Changing a nanobody against a DUF3024 protein

The target is a DUF3024 domain-containing protein from Thermomonosporaceae, possibly just one domain of it: MFDDFGPAERLHAAVRRCAPQIAAAPVQDEEAGLTRVIVTYRDAGPWLIRWDGTSYTWHNGPHKDTRLGPDPETAAARVATTLGATP

The starting binder is a nanobody: QVQLQESGGGLVQAGDSLRLSCAASGRTGNIYIMGWFRQAPGKEREFVAASGTHNFYADSVKGRFTISRNNAKNTVYLQMNSLKPEDTAVYYCVAFVPVSGVSSHFARARMYWGQGTQVTVSS

Structure prediction before any mutation:
């Protein structure tokens, strides 16, 4: 069933499970009040990932607005591939 | 509860250098990342550079901009060399501050923005 935390927290947990070498954290934007996930790996990033209501989506960076899909495990694997982190 | 104070913006000519500073004050604790985003007219904010465990740069500024940080002062600097008209933007300082009681980079953080400083590069 549902966890006690939202989509950003689910993606963060999924990144930690599938690619623990990626530095990732949920981040609440003080201006907007929205929670996103910041990711970095070696010289890639820092990039933010948002939940747009239906999908995880790159919020900035070279893949800005590219959709990662609704499933946190699948999205996390795609994040790892994009950052060059071996799954 | 964290305030960011930017300085160093201005009007310069193409090829000039400019150094931006941003000091964090308030309940800062151990700041995870400090950095810079910029927003040109008609565009969304875009990442420029950040300093955490490593230094990170957008491709468009690599080799021209250098980020550095004085942790004792909670201050981040952006040295901008070989400025181009396309660098014209409002530059915003950001800080990622861990929520109290959590001490790792896997911890939830709060993202704070500065008010912005205008950089204008004329040709």
């Amino acid at each position: 069933m549902f966890d006690d935390f939202g989509p950003a927290e689910r993606l963060h947990a999924a990144v930690r499970r599938c690619a623990p070498q990626i530095a990732a954290a949920p981040v609440q934007d003080e201006e907007a009040g929205l929670t996103r996930v910041i990711v970095t790996y070696r010289d890639a990033g820092p990039w933010l990932i948002r939940w747009d209501g239906t999908s995880y989506t790159w919020h900035n960076g070279p893949h800005k607005d590219t959709r990662l899909g609704p499933d946190p495990e699948t999205a996390a694997a795609r994040v790892a591939t994009t950052l060059g982190a071996t799954p | 509860q964290v305030q960011l104070q930017e300085s160093g913006g201005g009007l310069v000519q193409a090829g000039d250098s400019l150094r931006l500073s941003c000091a964090a004050s308030g309940r800062t604790g151990n700041i995870y990342i400090m950095g810079w985003f910029r927003q040109a007219p008609g565009k969304e904010r875009e990442f420029v550079a950040a300093s955490g465990t490593h230094n990170f740069y957008a491709d468009s500024v690599k080799g021209r901009f250098t980020i550095s940080r004085n942790n004792a002062k909670n201050t981040v600097y952006l040295q901008m060399n070989s400025l181009k008209p396309e660098d014209t933007a409002v530059y915003y300082c950001v800080a990622f501050v861990p929520v109290s009681g959590v001490s790792s980079h896997f911890a939830r953080a709060r993202m704070y923005w500065g008010q912005g400083t205008q950089v204008t590069v004329s040709s």

The target's site includes a strand around P26 to D29, the acidic E30 and E31, a loop from R42 to P46, and the helical E9, H12 and R16. The binder's CDR3 hydrogen-bonds along the strand, backbone to backbone, while its CDR2 meets the loop. Numbering is sequential along each chain, without an antibody scheme.

All structures and binding verdicts here are computed, not measured. Each step changes the baseline, the best binder so far.

What does A109M do in CDR3? Result: the predicted effect is strongly positive, giving a new baseline. Methionine keeps alanine's backbone hydrogen bonds to target P26 and Q28 and also reaches target V27, probably adding hydrophobic burial. Binder R110 gains a salt bridge to target E30.

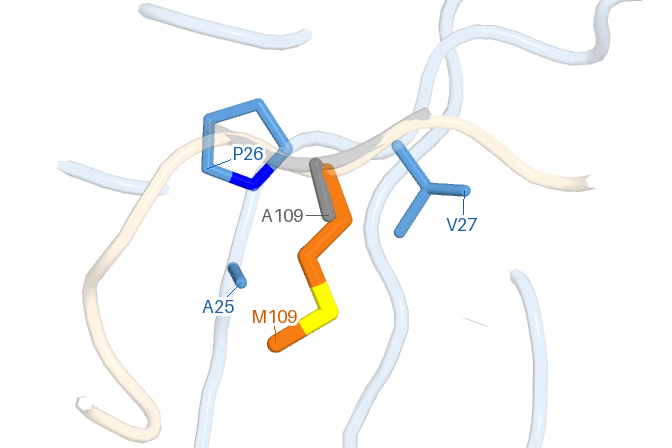
A109M beside target A25, P26 and V27, with the old side chain gray, the new one orange and target residues blue. Each close-up shows one of several predicted models, with close polar atoms joined by dashes; the description keeps to bonds found in a majority of the models.

How does H54Y/P98I/A107P fare? Result: it is predicted to improve binding and is carried forward. In CDR2, tyrosine rests against target R42, which histidine only grazed. In CDR3, position 98 stays clear of the target and 107 remains peripheral, while binder M111 loses target V27. The larger ring may help, but no change is isolated.

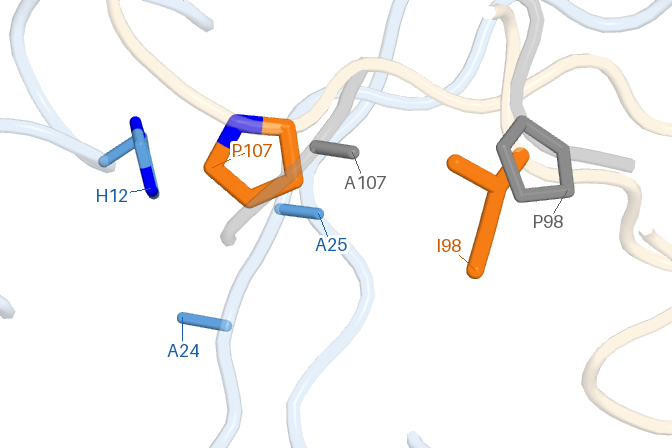
A107P and P98I, with target H12, A24 and A25.

What about F96L/Y112S, both in CDR3? Result: it scores far below the baseline. F96 covered target V27 and I38, and Y112 lay against target E30. Without these rings the binder cannot be placed reliably, and either loss could be responsible.

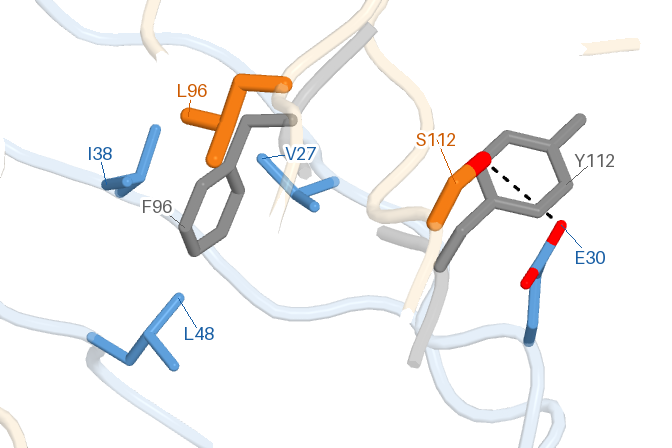
F96L and Y112S, with target V27, E30, I38 and L48.

Where does F56Y/P107I/R108Y land? Result: the predicted effect is negative. Position 56 keeps its contacts with target T40 and D43 to P46, and 107 stays marginal. Y108 touches target P26 and E9 but replaces arginine's salt bridge to E9 with a hydrogen bond, so the lost charge may matter.

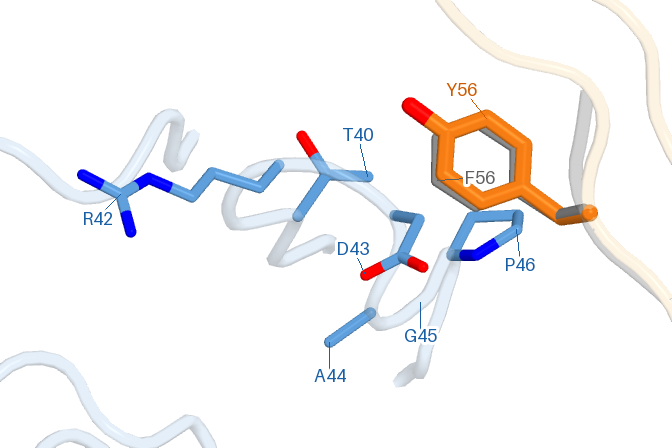
F56Y, with target T40 and R42 to P46.

What happens with F56I/R108K/R110G? Result: it is predicted to impair binding severely, and no dependable complex emerges. The changes remove the ring on the target loop, shorten the partner of target E9 and delete the side chain hydrogen-bonded to target Q28. Their effects cannot be separated here.

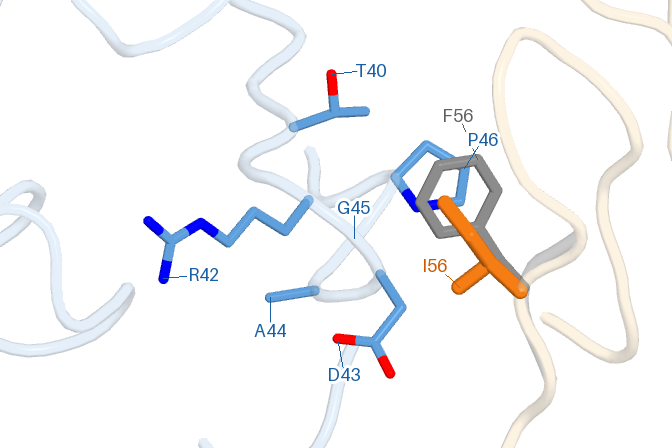
F56I laid onto the earlier pose, with target T40 and R42 to P46.

And F96V/F106M/R110K, all in CDR3? Result: the predicted effect is strongly negative, with the binder's placement uncertain. Valine is much smaller than the ring that covered target V27 and I38. Also replaced are F106, which touched target F5, E9, H12 and P26, and the arginine bonded to target Q28.

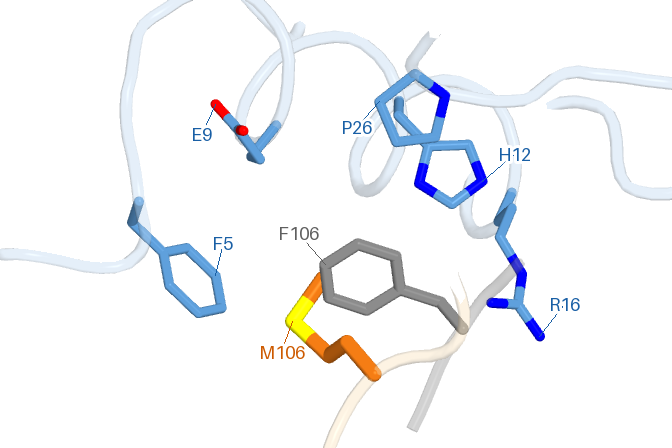
F106M, with target F5, E9, H12, R16 and P26.

What does F56Y do alone? Result: it scores level with the baseline, which stays. The ring keeps its contacts and adds a hydrogen bond to the backbone of target R42. Binder E44 also comes near target D65, a like charge that might offset the gain.

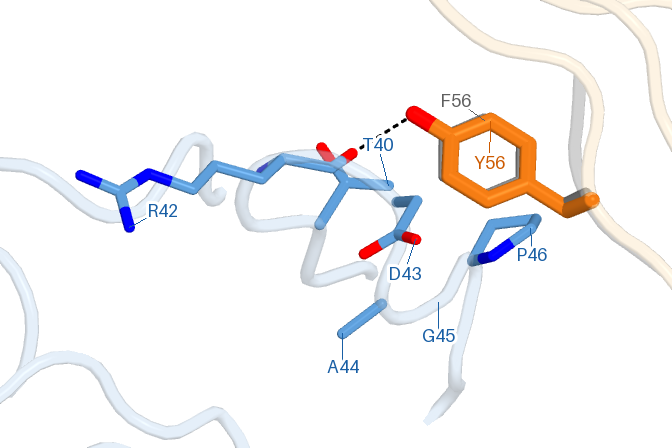
F56Y beside target T40 and R42 to P46.

How about R110F? Result: this one change is predicted to impair binding greatly. Phenylalanine touches target Q28 but cannot hydrogen-bond to it as arginine did. Binder R108 and W113 gain contacts with target F2 and E30 respectively, without compensating. A polar, positive side chain seems to suit this acidic neighbourhood.

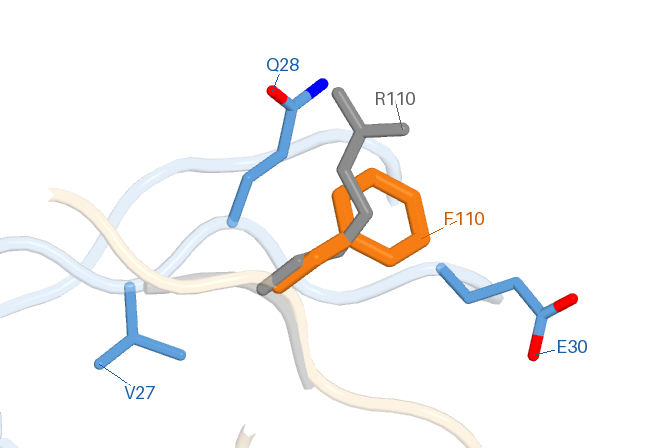
R110F, with target V27, Q28 and E30.

What follows from Y32L/F96L/F106L? Result: it scores far below the baseline and yields no trustworthy arrangement. Y32 in CDR1 only brushed target A23, whereas F96 covered the target's hydrophobic patch and F106 met its helix. Every failed change at 96 so far has shrunk the ring, making it a suspect.

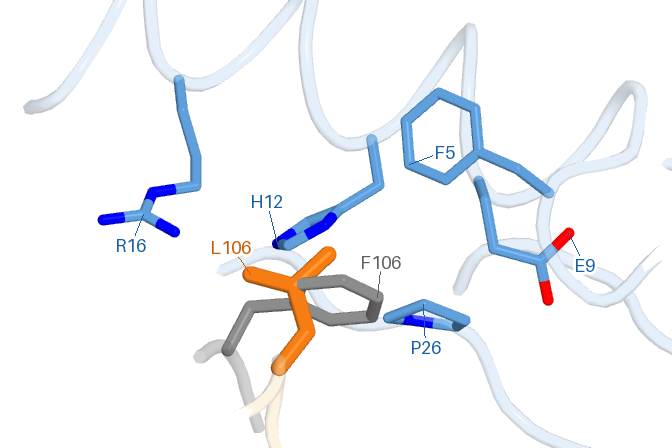
F106L laid onto the earlier pose, with target F5, E9, H12, R16 and P26.

What comes of G29S/G101R/F106N? Result: the predicted effect is positive, and this becomes the baseline. Positions 29 in CDR1 and 101 in CDR3 make no lasting contact before or after. N106 gives up phenylalanine's packing and merely skims target H12 and R16. Meanwhile binder V99 and R108 reach target F2, and R108 moves its salt bridge from target E9 to D4. That rearrangement may explain the gain, and the ring at 106 appears dispensable.

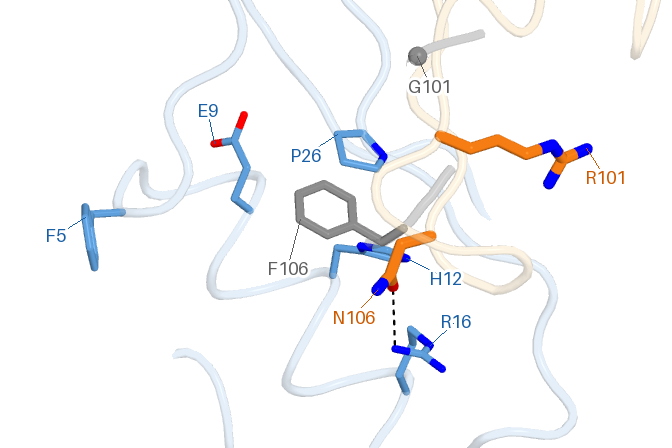
F106N and G101R, with target F5, E9, H12, R16 and P26.

What does Y54H/Y112F bring? Result: it is predicted to impair binding sharply. Tyrosine 54 lay against target R42 and D43, but histidine hardly reaches R42. F112 still touches target E30, and binder M111 regains target V27. Either the smaller ring at 54 or the missing hydroxyl at 112 could be costly.

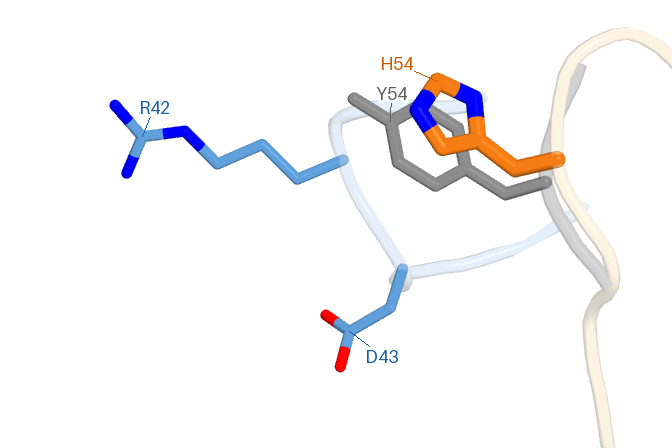
Y54H, with target R42 and D43.

How does F96L/R108N/M111P turn out? Result: it scores far below the baseline, in a different orientation. L96 leaves target V27 and I38 for P46 and L48, and N108 leaves target F2 and D4 for K64. P111 meets target P46 and loses methionine's backbone bonds to target Q28 and E30. Proline lacks a backbone NH, which plausibly disrupts the strand pairing.

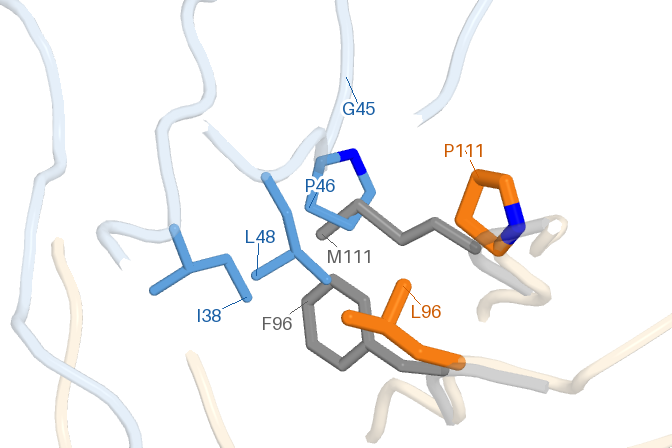
M111P and F96L, with the old binder laid onto the new pose, beside target I38, G45, P46 and L48.

What about F56Y/V99I/H105T? Result: the predicted effect is neutral, and the baseline stands. Y56 keeps the loop contacts, and I99 touches target F2 as valine did. T105 loses only a faint contact with target R16, so the interface is nearly unchanged.

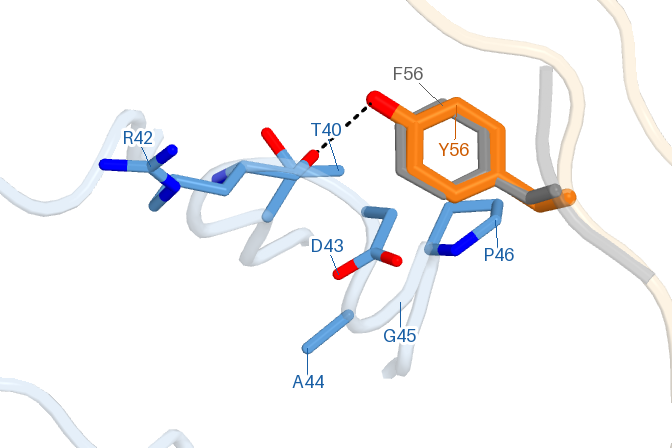
F56Y against target T40 and R42 to P46.

Where does Y32L/F96I/P107T fall? Result: the predicted effect is strongly negative, and the binder finds no convincing position. Y32 only grazed target A23 and T40, as P107 did target A25 and P26. Losing the F96 ring over target V27 and I38 is the likeliest cause, though it is not isolated.

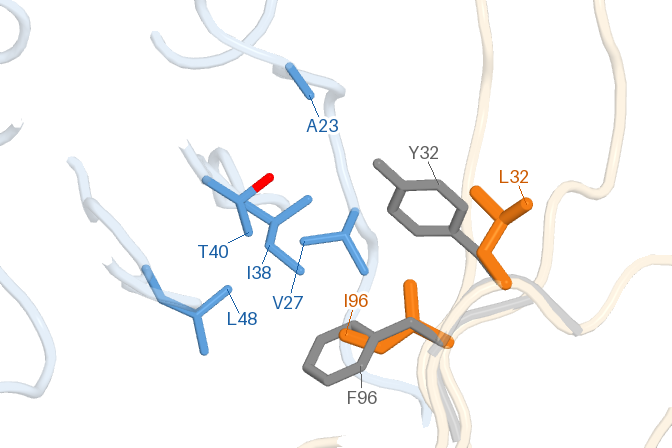
F96I and Y32L laid onto the earlier pose, with target A23, V27, I38, T40 and L48.

What does F56L do? Result: it scores far below the baseline, without a reliable complex. Phenylalanine spread across target T40 and D43 to P46. Leucine is also hydrophobic, so this stretch probably needs the broad, flat face of a ring.

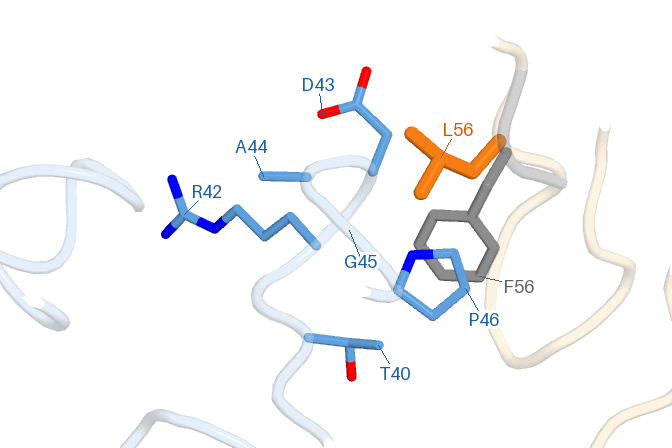
F56L laid onto the earlier pose, with target T40 and R42 to P46.

And F56Y alone, on the present baseline? Result: predicted binding is essentially unchanged, so phenylalanine stays. Tyrosine covers the same target residues, this time without the bond to target R42. The ring seems to matter and the hydroxyl very little.

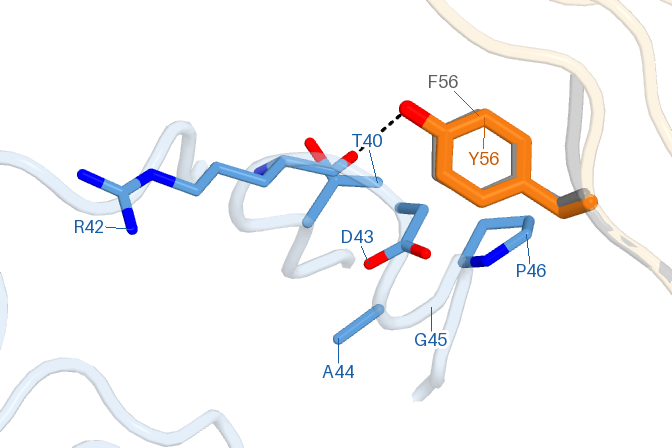
F56Y next to target T40 and R42 to P46.

What happens with H105F/Y112F in CDR3? Result: the pair is predicted to impair binding heavily, leaving the arrangement unresolved. H105 just brushed target R16, and Y112 rested on target E30. Y112F recurs in a large loss, which casts suspicion on removing the hydroxyl, although the contacts do not show why.

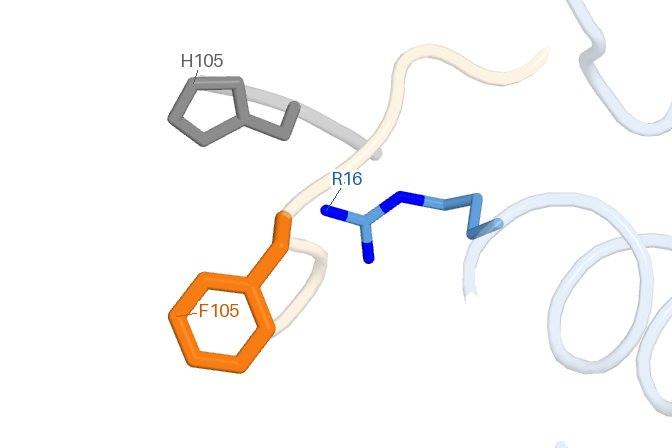
H105F laid onto the earlier pose, with target R16.

How does I33P/F56V/P107R do? Result: it scores far below the baseline, with no credible placement. I33 in CDR1 lightly touched target I38, T40 and P46, and P107 skimmed target A25 and P26. Valine removes the ring at 56, which by analogy with leucine could suffice, though moving prolines may also reshape the loops.

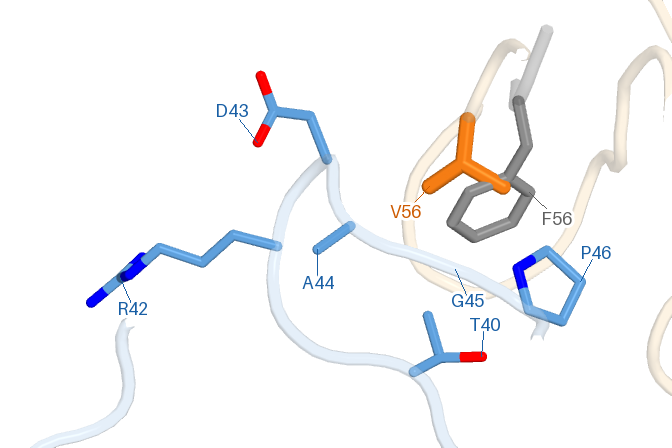
F56V, with target T40 and R42 to P46.

What does T53E/S104P do? Result: the predicted effect is positive, and both changes are kept. Neither position 53 in CDR2 nor 104 in CDR3 holds a contact with the target, before or after, so contacts do not explain the gain. Proline might stiffen CDR3.

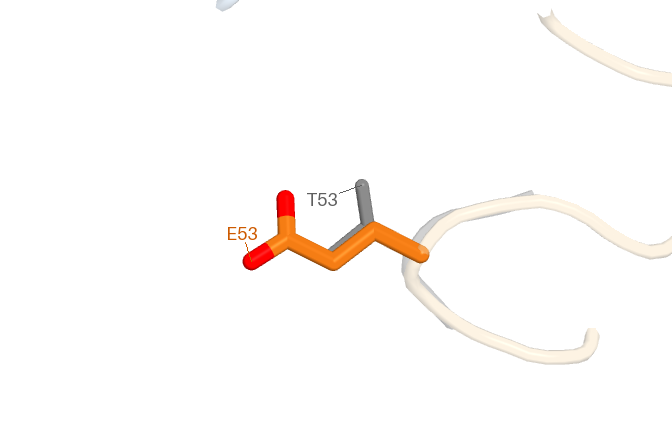
T53E, with no target residue close enough to draw.

The best design carries G29S/T53E/H54Y/P98I/G101R/S104P/F106N/A107P/A109M, has a confidently modelled interface and is predicted to bind far better than the start: QVQLQESGGGLVQAGDSLRLSCAASGRTSNIYIMGWFRQAPGKEREFVAASGEYNFYADSVKGRFTISRNNAKNTVYLQMNSLKPEDTAVYYCVAFVIVSRVSPHNPRMRMYWGQGTQVTVSS

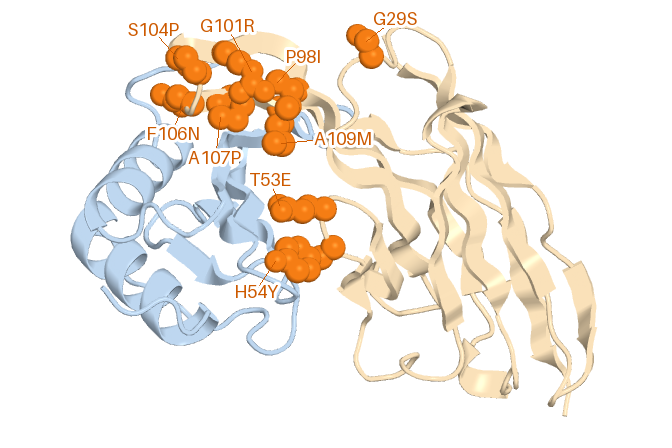
The final complex, target pale blue and binder pale orange, with side chains that differ from the start as orange spheres.

So what does this target want? The predictions favor a CDR3 whose backbone at 109 and 111 pairs with target P26, Q28 and E30. They favor methionine at 109 over target V27, arginine at 110 for target Q28 and E30, and phenylalanine or tyrosine at 56 across the target loop. Single changes support these side-chain choices.

Less directly, they favor F96 on target V27 and I38, Y54 on target R42 and D43, Y112 on target E30, and R108 paired with an acidic target residue. The binder's framework adds untested contacts: E44 and R45 form salt bridges with target K64 and E31, F47 meets target P46, and W113 hydrogen-bonds to target D29.

The predictions argue against aliphatic replacements at 56 and phenylalanine at 110. From combined changes only, they also discourage shrinking F96, putting proline at 111 and removing the hydroxyl at 112.